The target is an ankyrin repeat-containing domain from Stramenopiles.

Target sequence: MDGAAREGHLEVVNWLHKHRNVGCTTSAMDWAARNGHLHVVEWLHANRTEGCTTWAMDWAALGGHLDIVKWLHENRSEGCLDNAMDNAAKNGHLHIIKWLHANRTEGCTVNAMSEAAANGHLGVIRWLLSNRREGSTSVALWWALMRNHLGVVLFLHTHRS

Starting minibinder sequence: MSPEERAAVRALLIAVRALFSEEDEFNKRYPEEATRGNPDPLYEGEYELAFRVLDRRIAEYGQ

Every structure and effect on binding here is a computational prediction, not a measurement.

## Candidate 1

Q: How does Leu19→Glu/Ala50→Leu compare with the starting design in affinity?

A: It is predicted to fall short. Leu19, in binder helix 1, originally rests against target Arg160, while Ala50, in helix 3, grazes target Trp142, Leu145 and Met146. A larger residue at 50 may crowd that patch, but the variant has no reliable modelled placement, and neither mutation can be blamed alone.

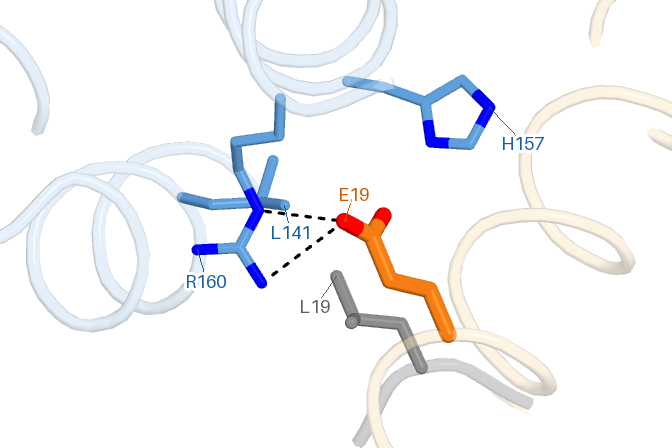
Leu19→Glu near target Leu141, His157 and Arg160, with the old side chain gray, the new one orange and target residues blue. In every panel, a dashed line is a polar contact in that particular model; the text counts only contacts that most of the models share.

## Candidate 2

Q: Does Tyr43→Ser/Leu54→Trp help, hurt or make no difference?

A: It hurts predicted binding badly. The binder's loop residue Tyr43 covers target Ser138, Val139 and Trp142, and Leu54 in helix 3 meets target Leu145. The new contacts are uncertain, but serine offers far less surface than tyrosine, and tryptophan may be too bulky for the leucine's place.

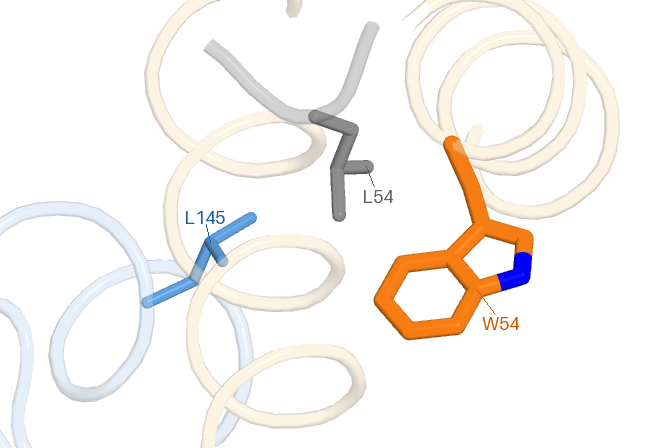
Leu54→Trp beside target Leu145, overlaid on the earlier design's pose.

## Candidate 3

Q: Does Val9→Ile/Leu19→Glu/Glu33→Leu give the target a stronger partner?

A: No, a much weaker one is predicted. In helix 1, Val9 brushes target Leu150 and Leu19 lies against target Arg160; Glu33 in helix 2 has no lasting target contact. The variant cannot be placed with confidence, and these modest contacts do not explain so large a loss.

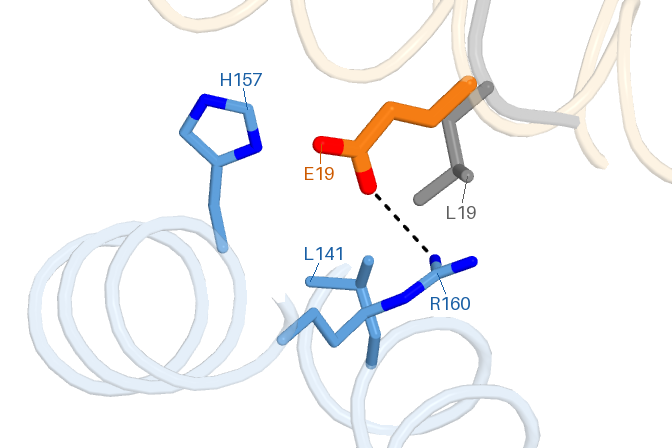
Leu19→Glu with target Leu141, His157 and Arg160.

## Candidate 4

Q: Is Leu19→Arg/Glu46→Met/Leu49→Phe predicted to strengthen or weaken binding?

A: It is predicted to strengthen it greatly, and becomes the running best. Where Leu19 met only target Arg160, arginine also reaches target Leu141 and His157, though it brings like charges close. In helix 3, Met46 retains the packing and backbone hydrogen bond with target Trp142, and Phe49 takes over the leucine's contacts with target Trp142 and Met146.

Elsewhere, binder Ala15 and Val16 gain contact with target His157, and binder Asp40 with target Val110. An aromatic ring plausibly suits the tryptophan and methionine surface, but the gain belongs to the three mutations together.

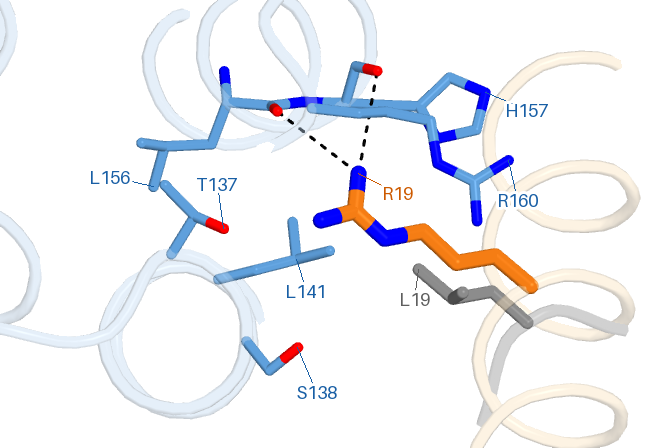
Leu19→Arg among target residues including Leu141, His157 and Arg160.

## Candidate 5

Q: Is binding impaired by Val9→Ala/Arg57→Lys?

A: No, predicted binding is about the same, and the running best stands. Alanine at 9 skims target Leu150 as valine does. In helix 3, Arg57 hydrogen-bonds to the backbone of target Leu145 and leans on target Asn148; lysine instead leans on Leu145 and bonds to Asn148. Binder Asp40 adds a backbone hydrogen bond with target Ser136. Another long, positive hydrogen-bond donor seems acceptable at 57.

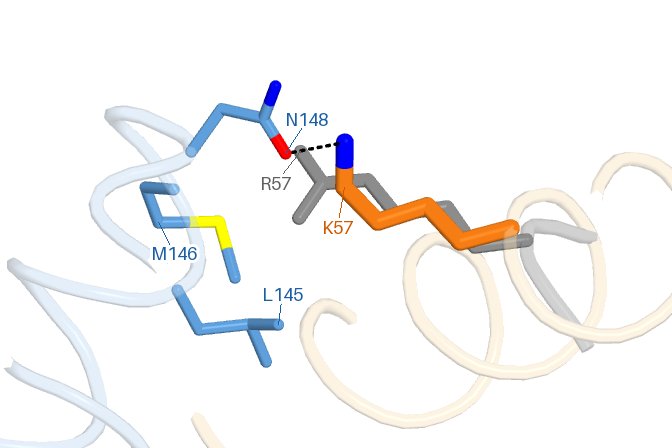
Arg57→Lys with target Leu145, Met146 and Asn148.

## Candidate 6

Q: Will Val9→Glu/Glu23→Gln/Met46→Val let the binder engage the target more strongly?

A: No, far less strongly, by prediction. Glu23 in helix 1 hydrogen-bonds to target Ser138, and glutamine removes its charge. Glu9 puts a charge where valine borders target Leu150, and a branched valine replaces the flexible Met46 beside target Trp142. Any of these could matter, and there is no dependable pose to separate them.

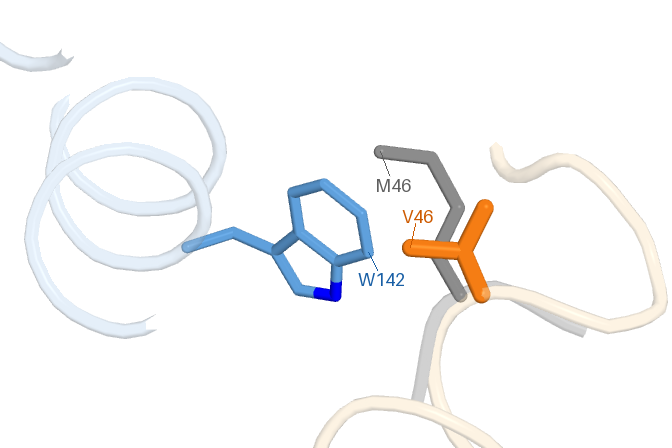
Met46→Val beside target Trp142, overlaid on the earlier design's pose.

## Candidate 7

Q: How does Phe20→Leu/Arg57→Leu compare with the running best in affinity?

A: Its predicted affinity falls far short. Phe20 in helix 1 sits against target Leu141 and Trp142, and leucine keeps the nonpolar character without the ring. Leucine at 57 cannot supply arginine's side-chain hydrogen bond to the backbone of target Leu145. Both losses are plausible causes, although the variant's contacts are unresolved.

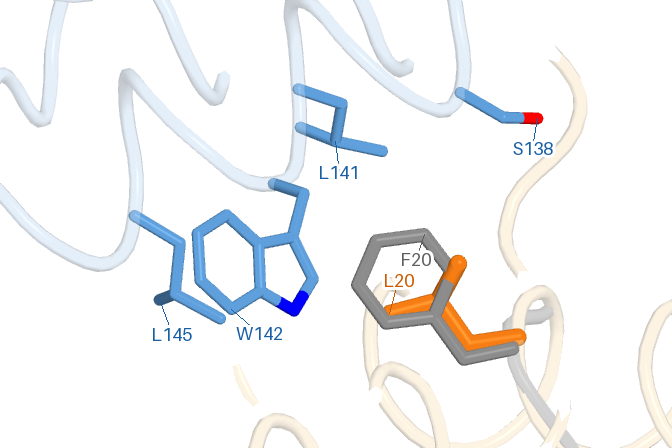
Phe20→Leu near target Leu141 and Trp142, superimposed on the earlier pose.

## Candidate 8

Q: How does Pro39→Leu/Leu42→Ile rate: helpful, harmful or neutral?

A: Neutral in the prediction, so neither mutation is kept. In the running best's loop, Pro39 touches target Val110, and Leu42 covers target Ser138, Val139 and Trp142. In the variant, Leu39 takes over the latter patch and Ile42 loses steady contact. Binder Gly37 gains backbone hydrogen bonds with target Ser136 and Ser138, while binder Asp40 leaves target Val110. The loop appears to compensate by presenting a different leucine.

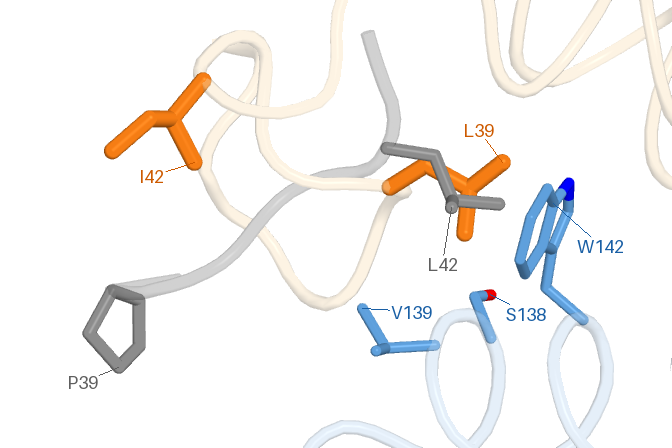
Pro39→Leu/Leu42→Ile at target Ser138, Val139 and Trp142, with the old binder laid onto the new pose.

## Candidate 9

Q: Does Val9→Met/Arg57→Tyr make a stronger partner than the running best?

A: No, it is expected to be far weaker. Val9 only just reaches target Leu150, whereas Arg57 engages target Leu145 and Asn148. A rigid, uncharged tyrosine may be unable to copy arginine's hydrogen bonding, but no clear binding mode emerges, and methionine may contribute too.

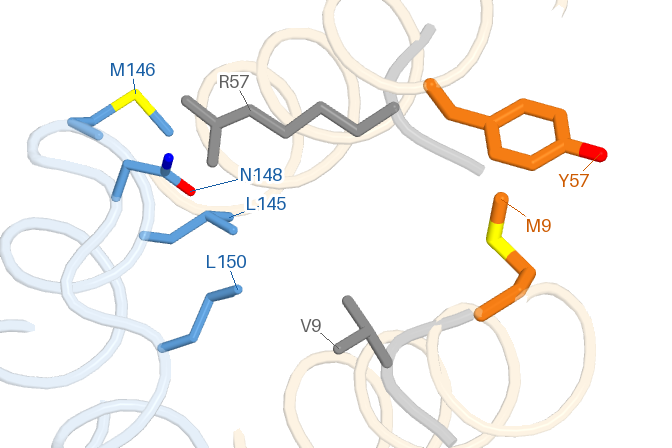
Val9→Met/Arg57→Tyr with target Leu145, Asn148 and Leu150, overlaid on the earlier pose.

## Candidate 10

Q: Is Arg19→Glu/Phe26→Arg expected to strengthen or weaken binding?

A: It is predicted to strengthen it, and both mutations are carried forward. Arg19 lies against target Leu141, His157 and the like-charged Arg160; glutamate instead hydrogen-bonds to His157 and forms a salt bridge with Arg160. Binder Glu23 also gains a salt bridge to that arginine, while binder Val16 loses touch with target Leu141. Position 26, in helix 1, has no steady target contact before or after.

Charge pairing is a likely explanation, though it is not isolated. Glu19 also appears in candidates 1 and 3, so their losses may reflect the accompanying mutations or the different background.

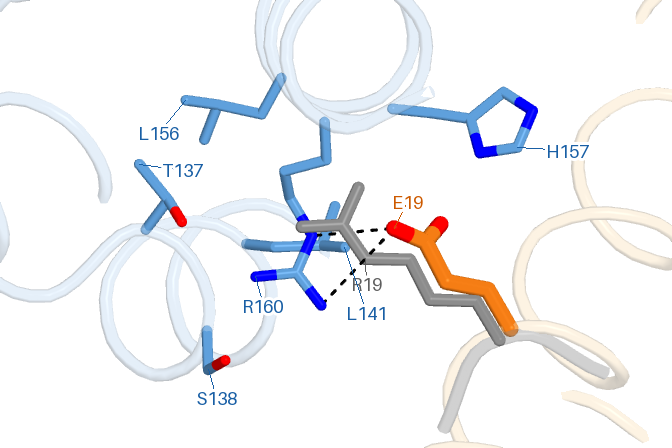
Arg19→Glu among target residues including Leu141, His157 and Arg160.

## Candidate 11

Q: Does Phe20→Asp/Arg57→Val impair binding?

A: Yes, predicted binding is severely impaired. Aspartate puts a small, charged group in place of the ring against target Leu141 and Trp142. Valine cannot reproduce Arg57's hydrogen bonds, which now reach target Asn148 as well as the Leu145 backbone. Both look chemically mismatched, though the variant yields no trustworthy pose.

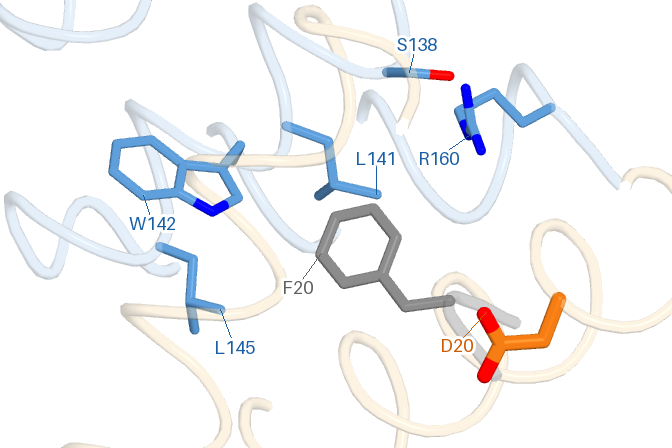
Phe20→Asp near target Leu141, Trp142 and Leu145, superimposed on the earlier pose.

## Candidate 12

Q: Will Leu12→Asn/Met46→Arg make the binder hold the target more tightly?

A: No, the computed hold is much looser. Leu12 in helix 1 nestles against target Val153, Leu154 and His157, a largely nonpolar patch that probably suits asparagine poorly. Arginine also adds bulk and positive charge where Met46 meets target Trp142. With the new arrangement uncertain, either mutation could be responsible.

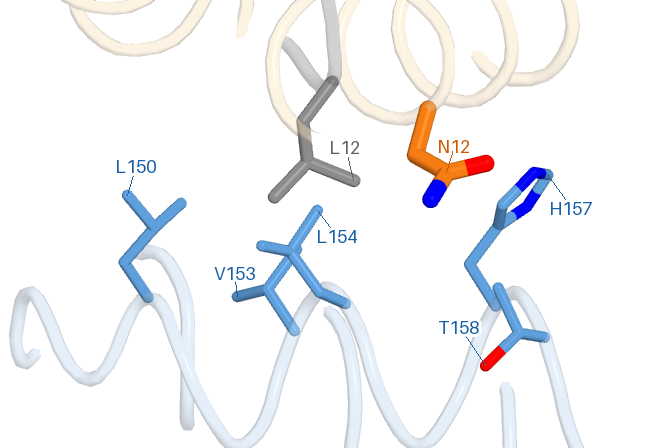
Leu12→Asn near target Val153, Leu154 and His157.

## Candidate 13

Q: How does the affinity of Asp40→Glu/Leu42→Lys/Ala50→Ile compare with that of the running best?

A: It is predicted to be far lower. In the loop, Asp40 contacts target Val110, Val139 and Ser136, and Leu42 covers target Ser138, Val139 and Trp142. The replacements cannot be located reliably. Glutamate's extra length or lysine's charge may unsettle the loop, and isoleucine at 50, like leucine earlier, may crowd target Trp142, Leu145 and Met146.

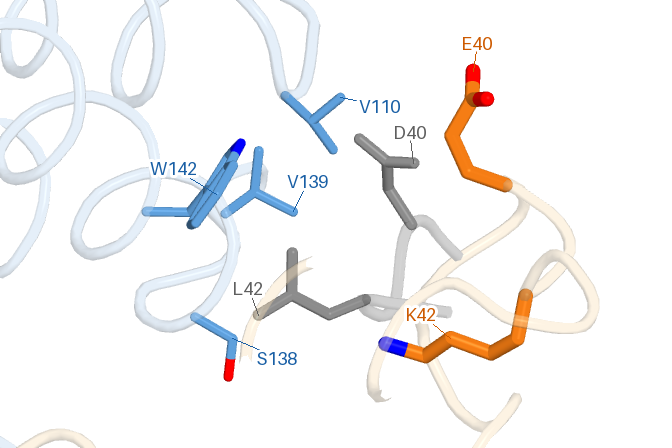
Asp40→Glu/Leu42→Lys with target Val110, Ser138, Val139 and Trp142.

## Candidate 14

Q: Is Val53→Leu/Arg57→Ser helpful, harmful or neutral?

A: Very harmful to predicted binding. Val53 in helix 3 rests on target Met146, where the longer leucine may fit less well. Serine is probably too short to reach Arg57's partners, target Leu145 and Asn148. These are inferences from the old contacts, as the new ones are undetermined.

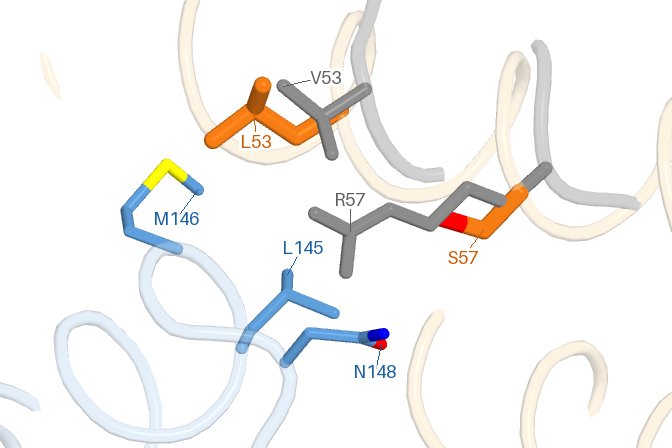
Val53→Leu/Arg57→Ser with target Leu145, Met146 and Asn148, overlaid on the earlier pose.

## Candidate 15

Q: Does Asp24→Leu/Met46→Asp offer the target a stronger partner?

A: Yes, a stronger one is predicted, and it becomes the running best. Asp46 keeps methionine's packing and backbone hydrogen bond with target Trp142, while position 24 in helix 1 makes no steady target contact in either form. Binder Ala15 loses its packing against target His157, and binder Asp40 its contacts with target Val110 and Ser136. The contacts do not explain the gain; one possibility is that leucine supports helix 1 better than aspartate.

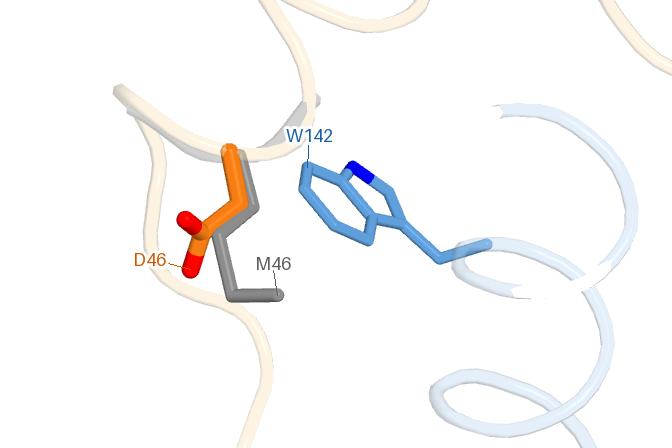
Met46→Asp beside target Trp142.

## Candidate 16

Q: Is Phe20→Asn/Val53→Ala predicted to strengthen or weaken binding?

A: It is predicted to weaken it sharply. Asparagine removes the ring facing target Leu141 and Trp142, and alanine trims the side chain facing target Met146. The variant has no convincing placement, but lost nonpolar packing is a reasonable inference. Leucine, aspartate and asparagine at 20 all accompany large losses, each alongside another mutation.

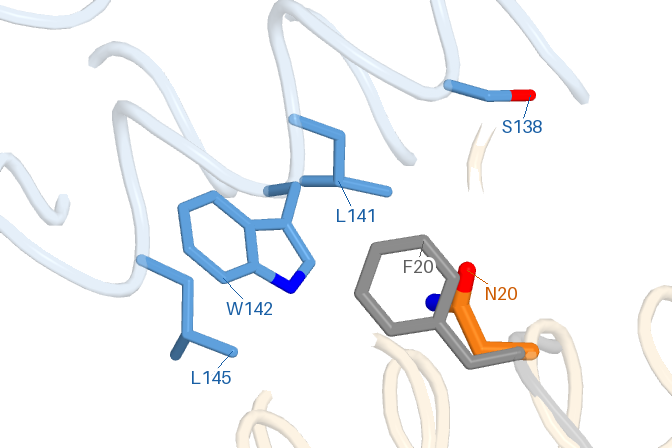
Phe20→Asn near target Leu141 and Trp142, superimposed on the earlier pose.

## Candidate 17

Q: Is binding impaired by Ala15→Met/Glu23→Leu/Leu42→Ile?

A: Yes, heavily, according to the prediction. Leucine cannot make Glu23's hydrogen bond to target Ser138 or its salt bridge to target Arg160. Methionine adds bulk in helix 1 where Ala15 grazes target His157. Ile42 may leave the patch around target Val139, as in candidate 8, now without Leu39 to substitute. The pose is too uncertain to choose among these explanations.

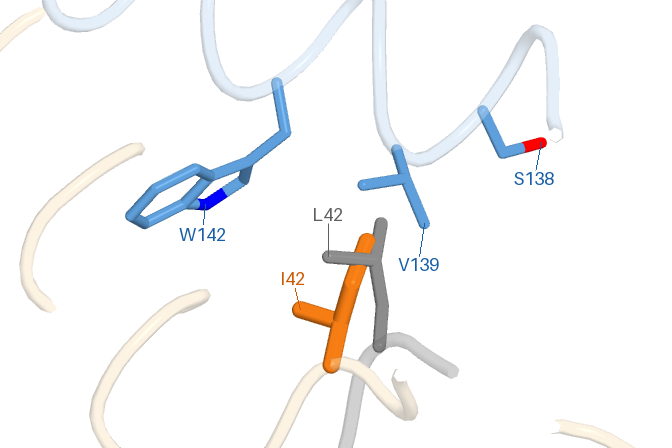
Leu42→Ile with target Ser138, Val139 and Trp142.

## Candidate 18

Q: Will Val9→Leu/Asp46→Ser let the binder engage more strongly?

A: No, modelled engagement is far weaker. Val9 now sits against target Leu150, and Asp46 against target Trp142. Leucine remains nonpolar, and serine could in principle keep a backbone hydrogen bond, so the old contacts give no clear reason, and the new ones cannot be assigned.

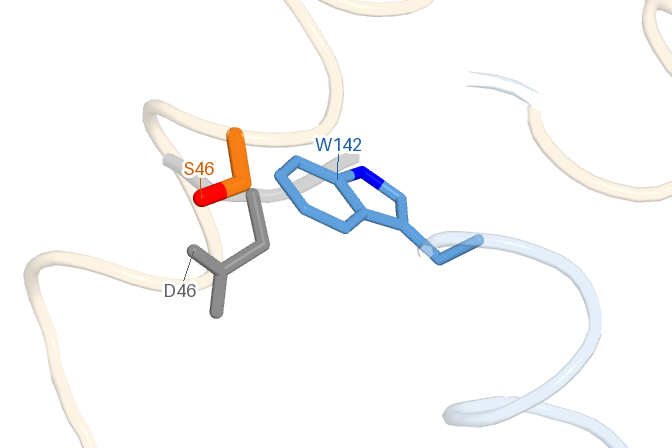
Asp46→Ser beside target Trp142.

## Candidate 19

Q: How does Val16→Leu/Leu42→Met/Asp46→Met compare with the running best in affinity?

A: It is predicted to fall far short. In helix 1, Leu16 keeps valine's contacts with target Leu141 and His157. However, Met42 leaves target Ser138, Val139 and Trp142, and Met46 touches that tryptophan without the backbone hydrogen bond.

Binder Tyr47 and Ala50 gain packing against target Trp142, and binder Tyr61 against target Leu150. Meanwhile, binder Val9, Leu12 and Glu23 lose their links to target Leu150, Val153 and Ser138, respectively, suggesting a shifted interface. Since earlier running bests carry Met46, methionine there seems unlikely to be the whole cause.

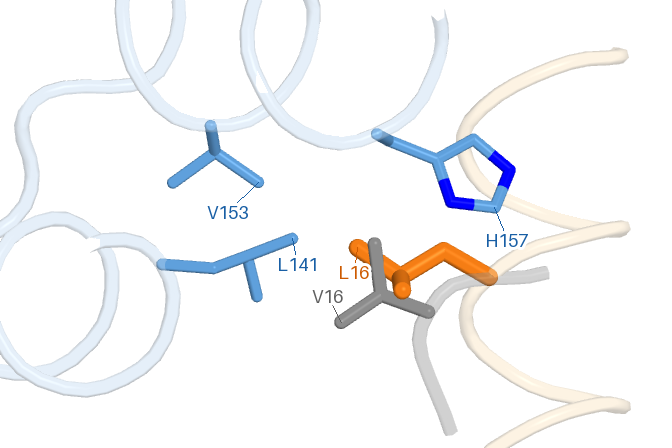
Val16→Leu with target Leu141, Val153 and His157.

## What the target wants

The best design overall is candidate 15, predicted to bind far better than the start, with a confidently modelled interface. Its net mutations are Leu19→Glu/Asp24→Leu/Phe26→Arg/Glu46→Asp/Leu49→Phe.

Final sequence: MSPEERAAVRALLIAVRAEFSEELERNKRYPEEATRGNPDPLYEGDYEFAFRVLDRRIAEYGQ

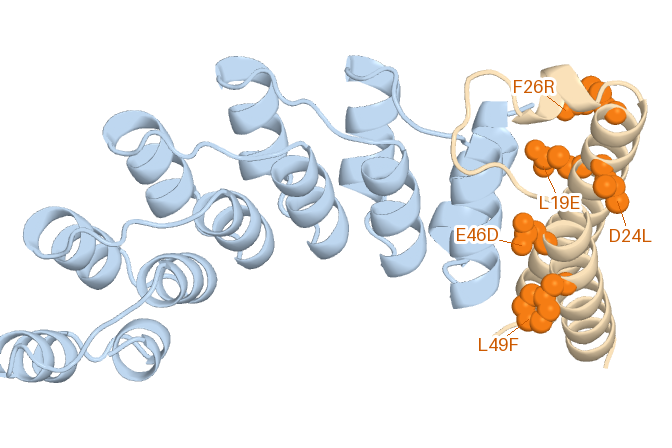
The final complex, with the target pale blue, the binder pale orange and side chains that differ from the start as orange spheres.

The predictions favor close nonpolar cover of the target's helices. On binder helix 1, Val9, Leu12 and Val16 line target Leu141, Leu150, Val153, Leu154 and His157. The binder's aromatic Phe20 and Phe49 both meet target Trp142, while Val53 and Leu54 of helix 3 cover target Met146 and Leu145. A loop leucine, at 42 or alternatively 39, covers target Ser138, Val139 and Trp142.

Around this core, they favor acidic residues at binder positions 19 and 23 to pair with target Arg160, and a long, positive donor at 57, arginine or lysine, for target Leu145 and Asn148. Binder position 46 can keep its backbone hydrogen bond with target Trp142 as glutamate, methionine or aspartate, with aspartate in the best design.

Because every candidate combines mutations, the warnings about single positions are tentative. The predictions disfavor losing the ring at 20, placing polar side chains at 12 or 42, enlarging 50 or 54, resizing 53, removing the charge at 23, and putting an uncharged residue at 57.